The target was a bacterial GTP pyrophosphokinase: MRTLEDAIALAVEAHRGQRDKAGQPYILHPLRLMLKLETEEERTVAILHDVVEDTPWTIERLREQGYAEPVLRALEGLTRRQEESYEAFIERLRPDPLARRVKLADLEDNMDVRRLTQVTAKDMDRLARYRAAWARLKQL

The starting binder was a nanobody: EVQLVESGGGLVQPGRSLTLSCAASGFTIINNVMGWYRQAPGKQRELVAAIKRSSTYYADSVKGRFTISRDNAKNSIYLQMNSLRPEDTALYYCAAWVSVAIAFYWGQGTQVTVSS

Folding the sequences together gives this model.
């Protein structure tokens, strides 16, 4: 069984060199999410939540590493599929309590404009989309 | 309680100027995104201008004519609208994205009509 420390180490290495829109190391985002959550399972899903989407890692490779099925299921739910609309993606993950809790934290972090150094029309459009998703996930 | 109260709308002739004001209460504007949207009859609401700290955004249709500004001491934002055109006729809304509330807030709007 992989530990939270194993997951943190994997995520740091998988995201090495990636940067967010403000130019900061991308790993800071999943770290902030992890610290907002409470259980080891929630934190493991949070720190890994973009590894499949943004790096060469796959759910199958993570299974081979020994991550538990609830973690793998949540990670698959948090990974948007090709040709899946954003709304369909949110509806698909919504029934999984673990994925839903992590996605709520993810949306809240992405909507925090205190870290924005510039304001653009794209930023405002993303905020509106994220707020709608957040509201949908709050409504079990 | 968050409130945004607009003022300064009215009827003006083409080529004239108008200043809209928006007084915010229930939050401090300084670290939030503030903006002006407008909605013309039969059209969808569109972003006209936005401001966060020193960064500003303007829609192409208003660049060079409109200026957004803020006064932190009065917790207010302004839209200076110069060289007004009939196509600027719309209901103008003050808007705020307030991060700690995870919410957009809207004023009730102020009407601007540009007509001979």
């Amino acid at each position: 069984m992989r530990t939270l420390e194993d997951a943190i180490a994997l995520a740091v290495e998988a995201h090495r060199g990636q940067r967010d829109k403000a130019g900061q190391p991308y790993i800071l985002h999943p770290l902030r999410l992890m610290l907002k959550l409470e259980t080891e399972e929630e934190r493991t899903v949070a720190i890994l939540h973009d590894v499949v989407e943004d790096t060469p890692w796959t759910i199958e490779r993570l299974r081979e590493q020994g991550y538990a099925e609830p973690v793998l299921r949540a990670l698959e739910g948090l990974t948007r599929r090709q040709e899946e609309s954003y709304e369909a993606f949110i509806e698909r993950l919504r029934p999984d309590p673990l994925a839903r809790r992590v996605k709520l934290a993810d949306l809240e972090d992405n909507m925090d404009v205190r870290r924005l150094t510039q304001v653009t029309a794209k930023d405002m459009d993303r905020l509106a989309r994220y707020r709608a998703a957040w509201a949908r996930l709050k409504q079990l | 309680e968050v409130q945004l109260v607009e003022s300064g709308g009215g009827l003006v002739q083409p080529g004239r100027s108008l200043t809209l004001s928006c007084a915010a209460s229930g939050f401090t504007i300084i670290n939030n995104v503030m903006g002006w949207y407008r909605q013309a009859p039969g059209k969808q609401r569109e972003l006209v201008a936005a401001i966060k700290r020193s960064s500003t955004y303007y829609a192409d249709s208003v660049k060079g004519r409109f200026t957004i500004s803020r006064d932190n001491a009065k917790n207010s934002i302004y839209l200076q609208m110069n060289s007004l055109r009939p196509e600027d006729t719309a209901l103008y809304y003050c808007a705020a994205w307030v991060s700690v509330a995870i919410a957009f807030y809207w004023g009730q709007g102020t009407q601007v009509t540009v007509s001979s």

The site comprised a target loop, including V113, L116 and V119, and flanking helices that presented M111, M124, L127, R131 and W134. It offered hydrophobic side chains alongside backbone groups available for hydrogen bonding. The nanobody's CDR2 lay along the loop, CDR3 reached the helices, and V33 of CDR1 touched both parts.

All structures and binding effects described here came from computation rather than experiment. Residues are numbered sequentially along each chain, not by an antibody convention.

## Variant 1: N31S, A50E, S55G

In the starting design, the first incumbent, N31 grazed target V113 and R114, A50 rested against V119, and S55 touched Q118 while hydrogen-bonding to the V119 backbone. With these residues replaced, the variant scored far below the incumbent. No reliable binding geometry emerged. Burying glutamate beside a valine was a plausible cost, but its effect was not isolated.

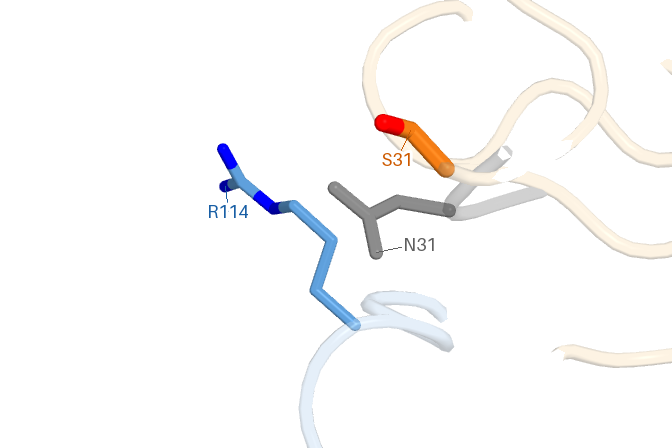
N31S near target R114, overlaid on the incumbent's pose, with the old side chain gray, the new one orange and the target residue blue. Dashes in these pictures mark polar contacts in a single prediction; some don't hold up in repeat predictions, and the text doesn't count them.

## Variant 2: V33L, W97R

V33 touched target V113 and M124, while W97 lay against M111, V113, L127 and R131 and hydrogen-bonded to the M111 backbone. Mutating both was expected to reduce affinity sharply. The variant could not be placed with confidence. Arginine probably made a poor substitute for a broad ring among hydrophobic groups and another arginine, though leucine may also have contributed.

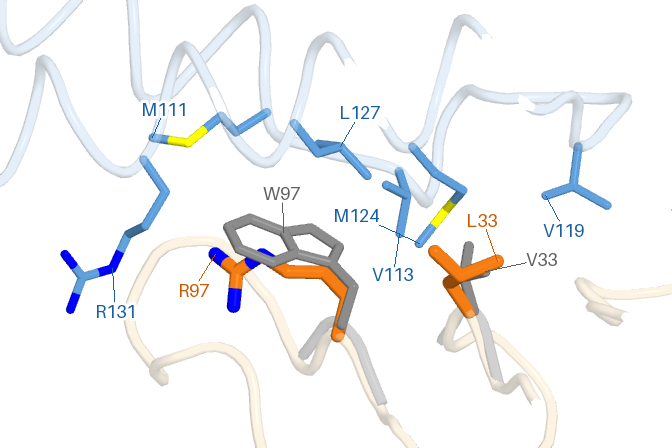
W97R and V33L overlaid on the incumbent's pose, with target M111, V113, M124, L127 and R131.

## Variant 3: N31Y, Y57V

N31 sat at the interface margin, and Y57 of CDR2 covered target V119 and A121. The variant scored about level with the incumbent. Y31 remained peripheral and V57 met target T120 and A121, while target M124 exchanged contact with binder F104 for A50. The ring at 57 appeared dispensable.

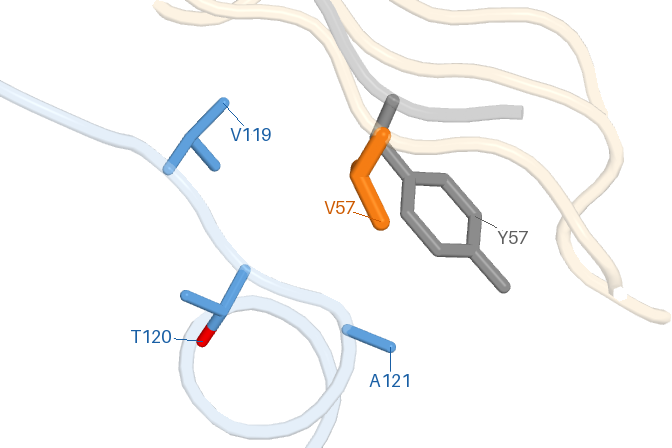
Y57V beside target V119, T120 and A121.

## Variant 4: A50F, A103Y

Aromatic rings replaced A50, which touched target V119, and A103 of CDR3, which brushed R131. This pair scored far below the incumbent, with no dependable model of the complex. Crowding at 50 was a possible cause, although the tyrosine could not be cleared of blame.

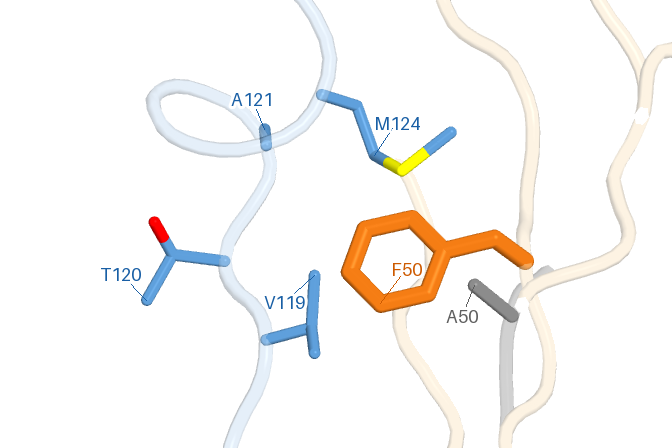
A50F with target V119, T120, A121 and M124.

## Variant 5: T56R

Arginine replaced T56, a CDR2 residue in glancing contact with target V119. Predicted affinity was essentially unchanged. R56 was equally marginal, suggesting that this position lay outside the close-fitting interface.

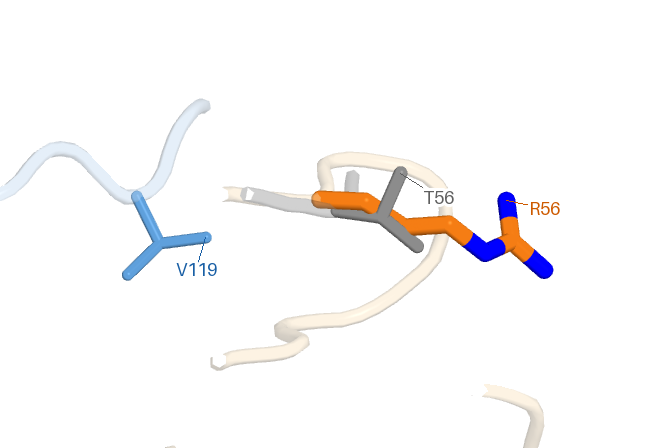
T56R near target V119.

## Variant 6: N32Y, S55H, T56F

Rings replaced N32 and T56, which only skimmed target V113 and V119 respectively, and S55, which bonded to the V119 backbone. A large reduction in affinity was expected. The binding mode was uncertain, so contacts could not identify the cause.

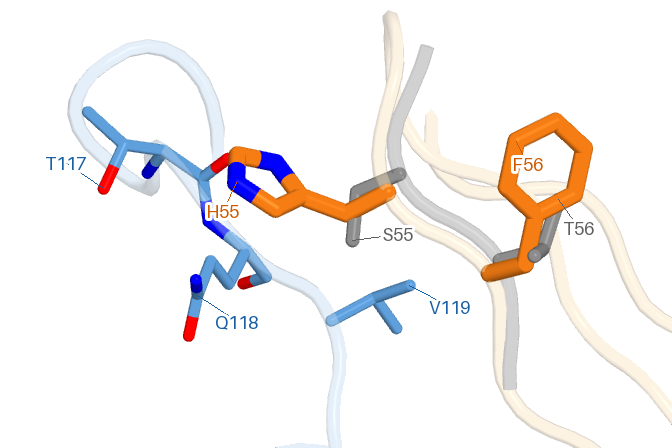
S55H and T56F overlaid on the incumbent's pose, beside target T117, Q118 and V119.

## Variant 7: F104S

This mutation removed the CDR3 ring that lay across target M124, L127 and A128. The variant scored below the incumbent and lacked a well-defined pose. A small polar serine presumably could not cover this hydrophobic helix face.

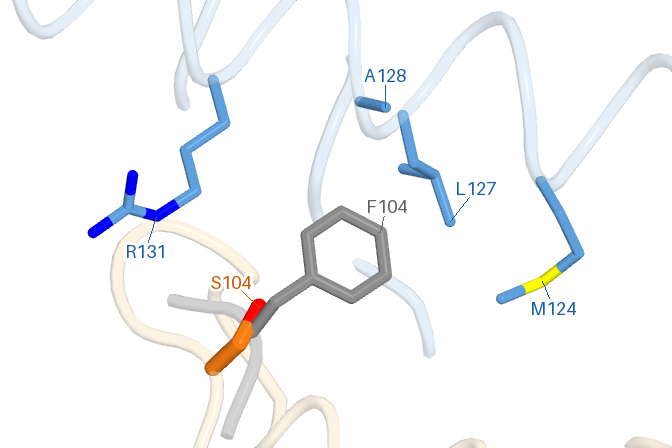
F104S with target M124, L127, A128 and R131.

## Variant 8: V33I, A50V

Two aliphatic residues grew: V33, against target V113 and M124, and A50, against V119. The variant scored far above the incumbent and replaced it.

I33 added target V119 to its contacts and V50 added M124, so both now engaged the same hydrophobic pair. Binder K52 gained packing and a backbone hydrogen bond at target V113, while framework L47 lost M124. The modest additions of carbon probably filled spare space, though neither mutation was tested alone.

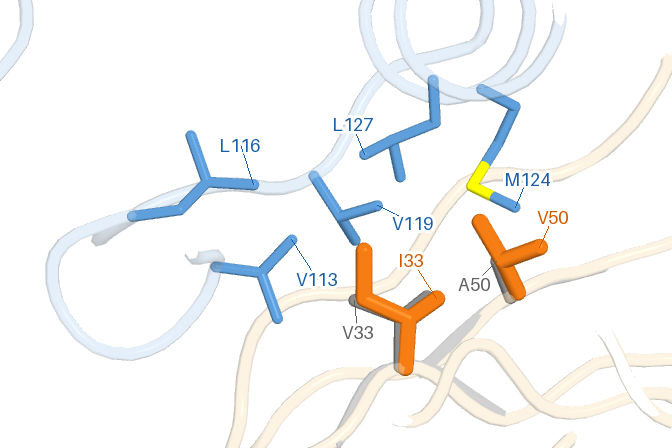
V33I and A50V among target V113, L116, V119, M124 and L127.

## Variant 9: S55N, T56L, S99M

S55 and the CDR3 residue S99 hydrogen-bonded to the target backbone at V119 and V113 respectively, while T56 was peripheral. Their joint replacement scored on a par with the incumbent. Both bonds disappeared, as did that from binder W97 to target M111, and L56 made no lasting contact. M99, however, settled against target D112, V113 and R114, perhaps offsetting the losses.

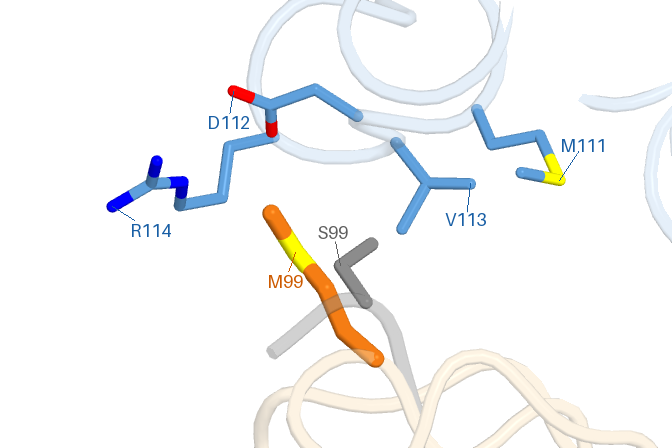
S99M beside target M111, D112, V113 and R114.

## Variant 10: S55R

Here only S55 changed, at its station beside target Q118 and the V119 backbone. The mutation was expected to reduce affinity. R55 bonded to the target T117 backbone instead, binder K52 lost its packing against target L116, and binder W97 and S99 lost their hydrogen bonds. Accommodating the long side chain may have disturbed more than its new bond repaid.

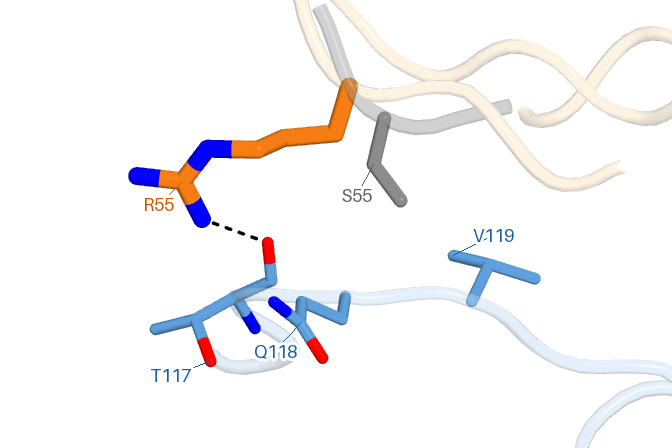
S55R with target T117, Q118 and V119.

## Variant 11: Y57A, S99R, A103Q

In the incumbent, Y57 touched target T120 and A121, S99 bonded to the V113 backbone, and A103 grazed R131. The triple mutant scored above it, and all three mutations were carried forward.

A57 kept only target T120, Q103 stayed marginal, and binder W97 lost its hydrogen bond. R99 lay against target V113 and R114, despite sharing the latter's charge. Packing by its long side chain may have helped, but the contacts did not clearly explain the gain.

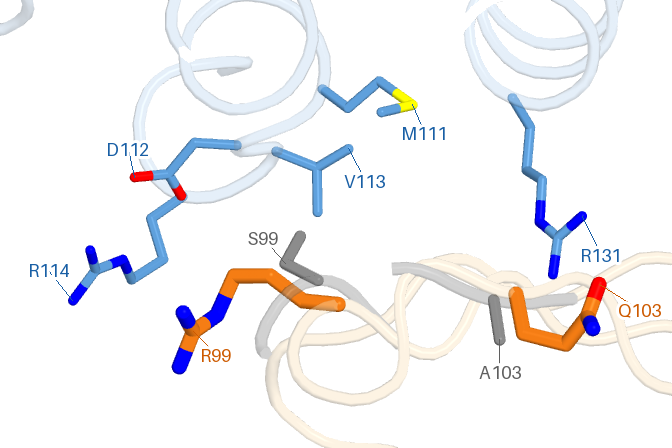
S99R and A103Q with target M111, D112, V113, R114 and R131.

## Variant 12: K52L

K52 of CDR2 lay among target V113, L116 and V119, hydrogen-bonding to the backbones of the first two. Substituting leucine was expected to enhance affinity, and this variant became the incumbent.

L52 retained those hydrophobic neighbors without the bonds, and binder R53 took over bonding to the target L116 backbone. Binder R99 lost target V113, and binder F104 lost target M124. Leucine likely suited this nonpolar patch because it avoided the cost of stripping water from a charged amine.

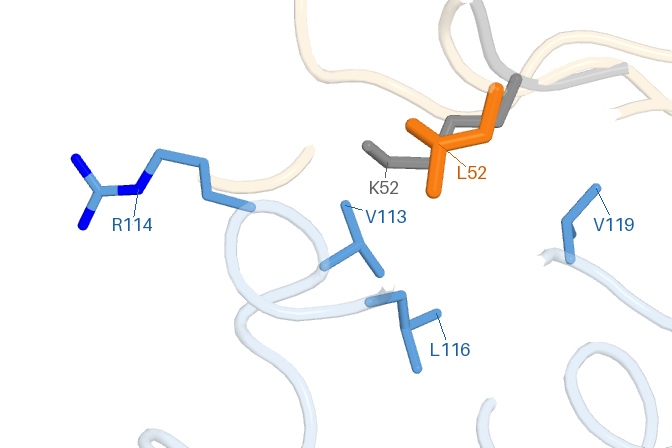
K52L among target V113, R114, L116 and V119.

## Variant 13: N31V, L52I, R99G

N31 and R99 both leaned on target R114, and L52 met V113, L116 and V119. Changing them together put the variant far below the incumbent. V31 made only faint contact, I52 traded target V113 for Q118, and G99 formed a main-chain hydrogen bond with V113. Binder I33 lost target V119, and binder W97 lost target M111 and V113, suggesting a loosened hydrophobic center.

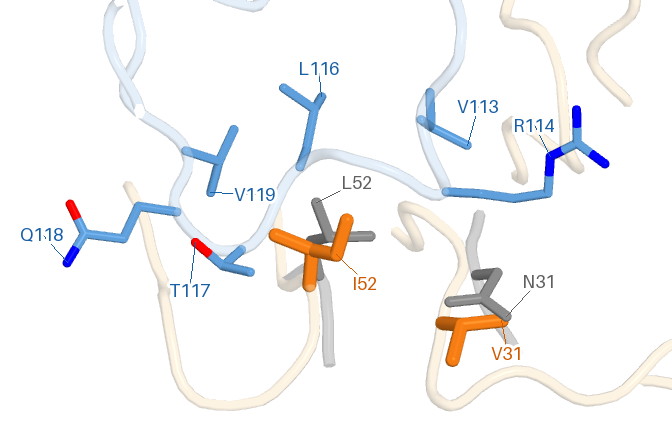
L52I and N31V with target V113, R114, L116, Q118 and V119.

## Variant 14: R53I, F104V

R53 supplied the hydrogen bond to the target L116 backbone, and F104 covered L127 and A128. Their replacement was expected to reduce affinity greatly. I53 merely brushed the target loop, V104 touched target R131 instead, and binder I33 and W97 lost the same contacts as in variant 13. Weakening the hold on both loop and helix probably shifted the nanobody.

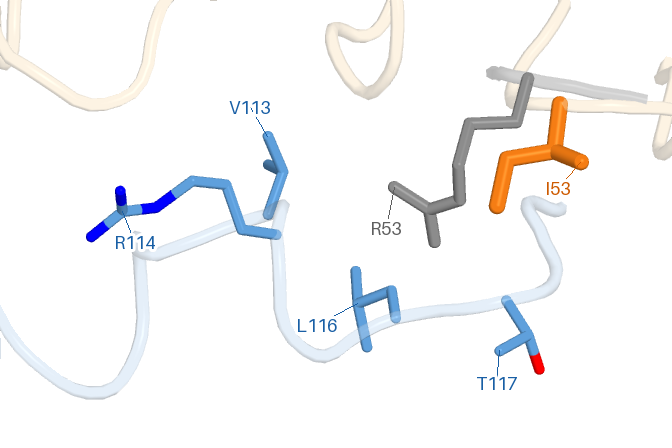
R53I near target V113, R114, L116 and T117.

## Variant 15: V50W

Tryptophan replaced V50, which contacted target V119 and M124. The variant scored below the incumbent. W50 kept the same partners, so its extra bulk reached nothing new and may have strained the fit.

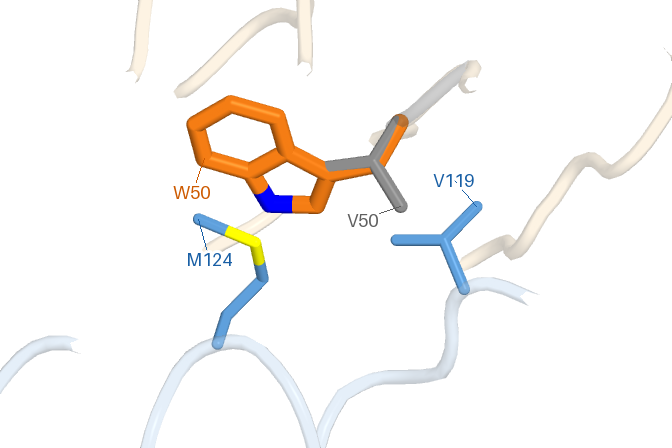
V50W against target V119 and M124.

## Variant 16: S55A, R99E, F104L

S55 hydrogen-bonded to target Q118 and the V119 backbone, R99 adjoined R114, and F104 rested on L127 and A128. Together, the mutations were expected to reduce affinity.

A55 lost both bonds, and L104 moved to target M124, which lost contact with binder V50. E99 bonded to the target V113 backbone but approached D112, exchanging one like-charge neighbor for another. Any of these changes could have contributed.

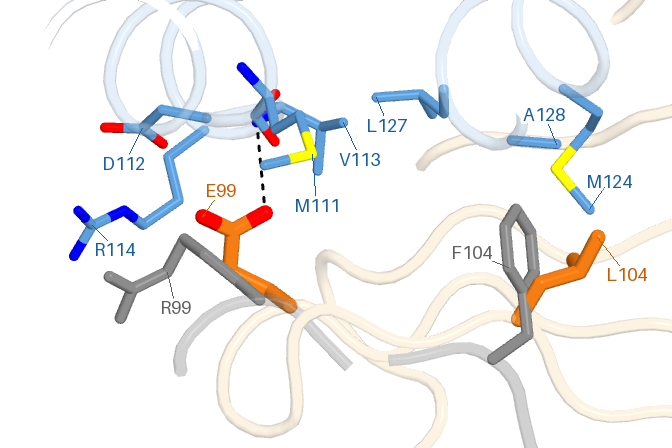
R99E and F104L with target D112, V113, R114, M124, L127 and A128.

## The resulting design

The best design was variant 12, which carried V33I, A50V, K52L, Y57A, S99R and A103Q. It scored far above the start and had a confidently predicted interface.

Its sequence was: EVQLVESGGGLVQPGRSLTLSCAASGFTIINNIMGWYRQAPGKQRELVAVILRSSTAYADSVKGRFTISRDNAKNSIYLQMNSLRPEDTALYYCAAWVRVAIQFYWGQGTQVTVSS

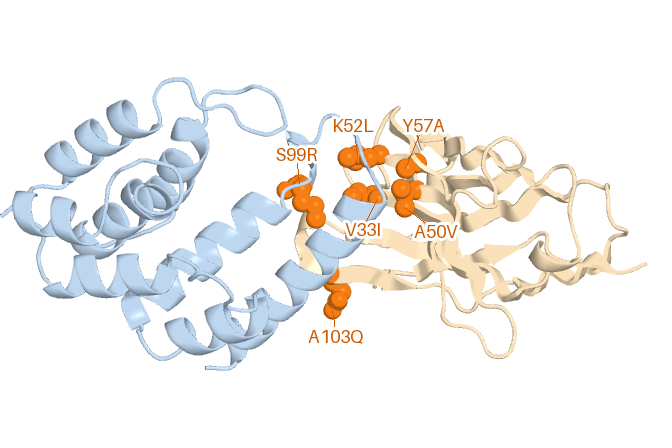
The final complex, with the target pale blue, the binder pale orange and side chains that differ from the start as orange spheres.

The predictions favored medium-sized aliphatic side chains, I33, V50 and L52, against the target patch formed by V113, L116, V119 and M124. On the helices they favored keeping the binder's aromatic W97 and F104. Binder I102, never varied, also packed there against target E108, M111 and W134. Along the target loop, the binder's small S55 and its R53 supplied hydrogen bonds.

Binder positions 56 and 57 were more forgiving, and 99 accepted long side chains, although either charge there met a like charge on the target. The changes to avoid, on these predictions, were tryptophan at 50, arginine at 55 and serine at 104. Phenylalanine or glutamate at 50 and arginine at 97 also looked unfavorable, but were tested only alongside other mutations.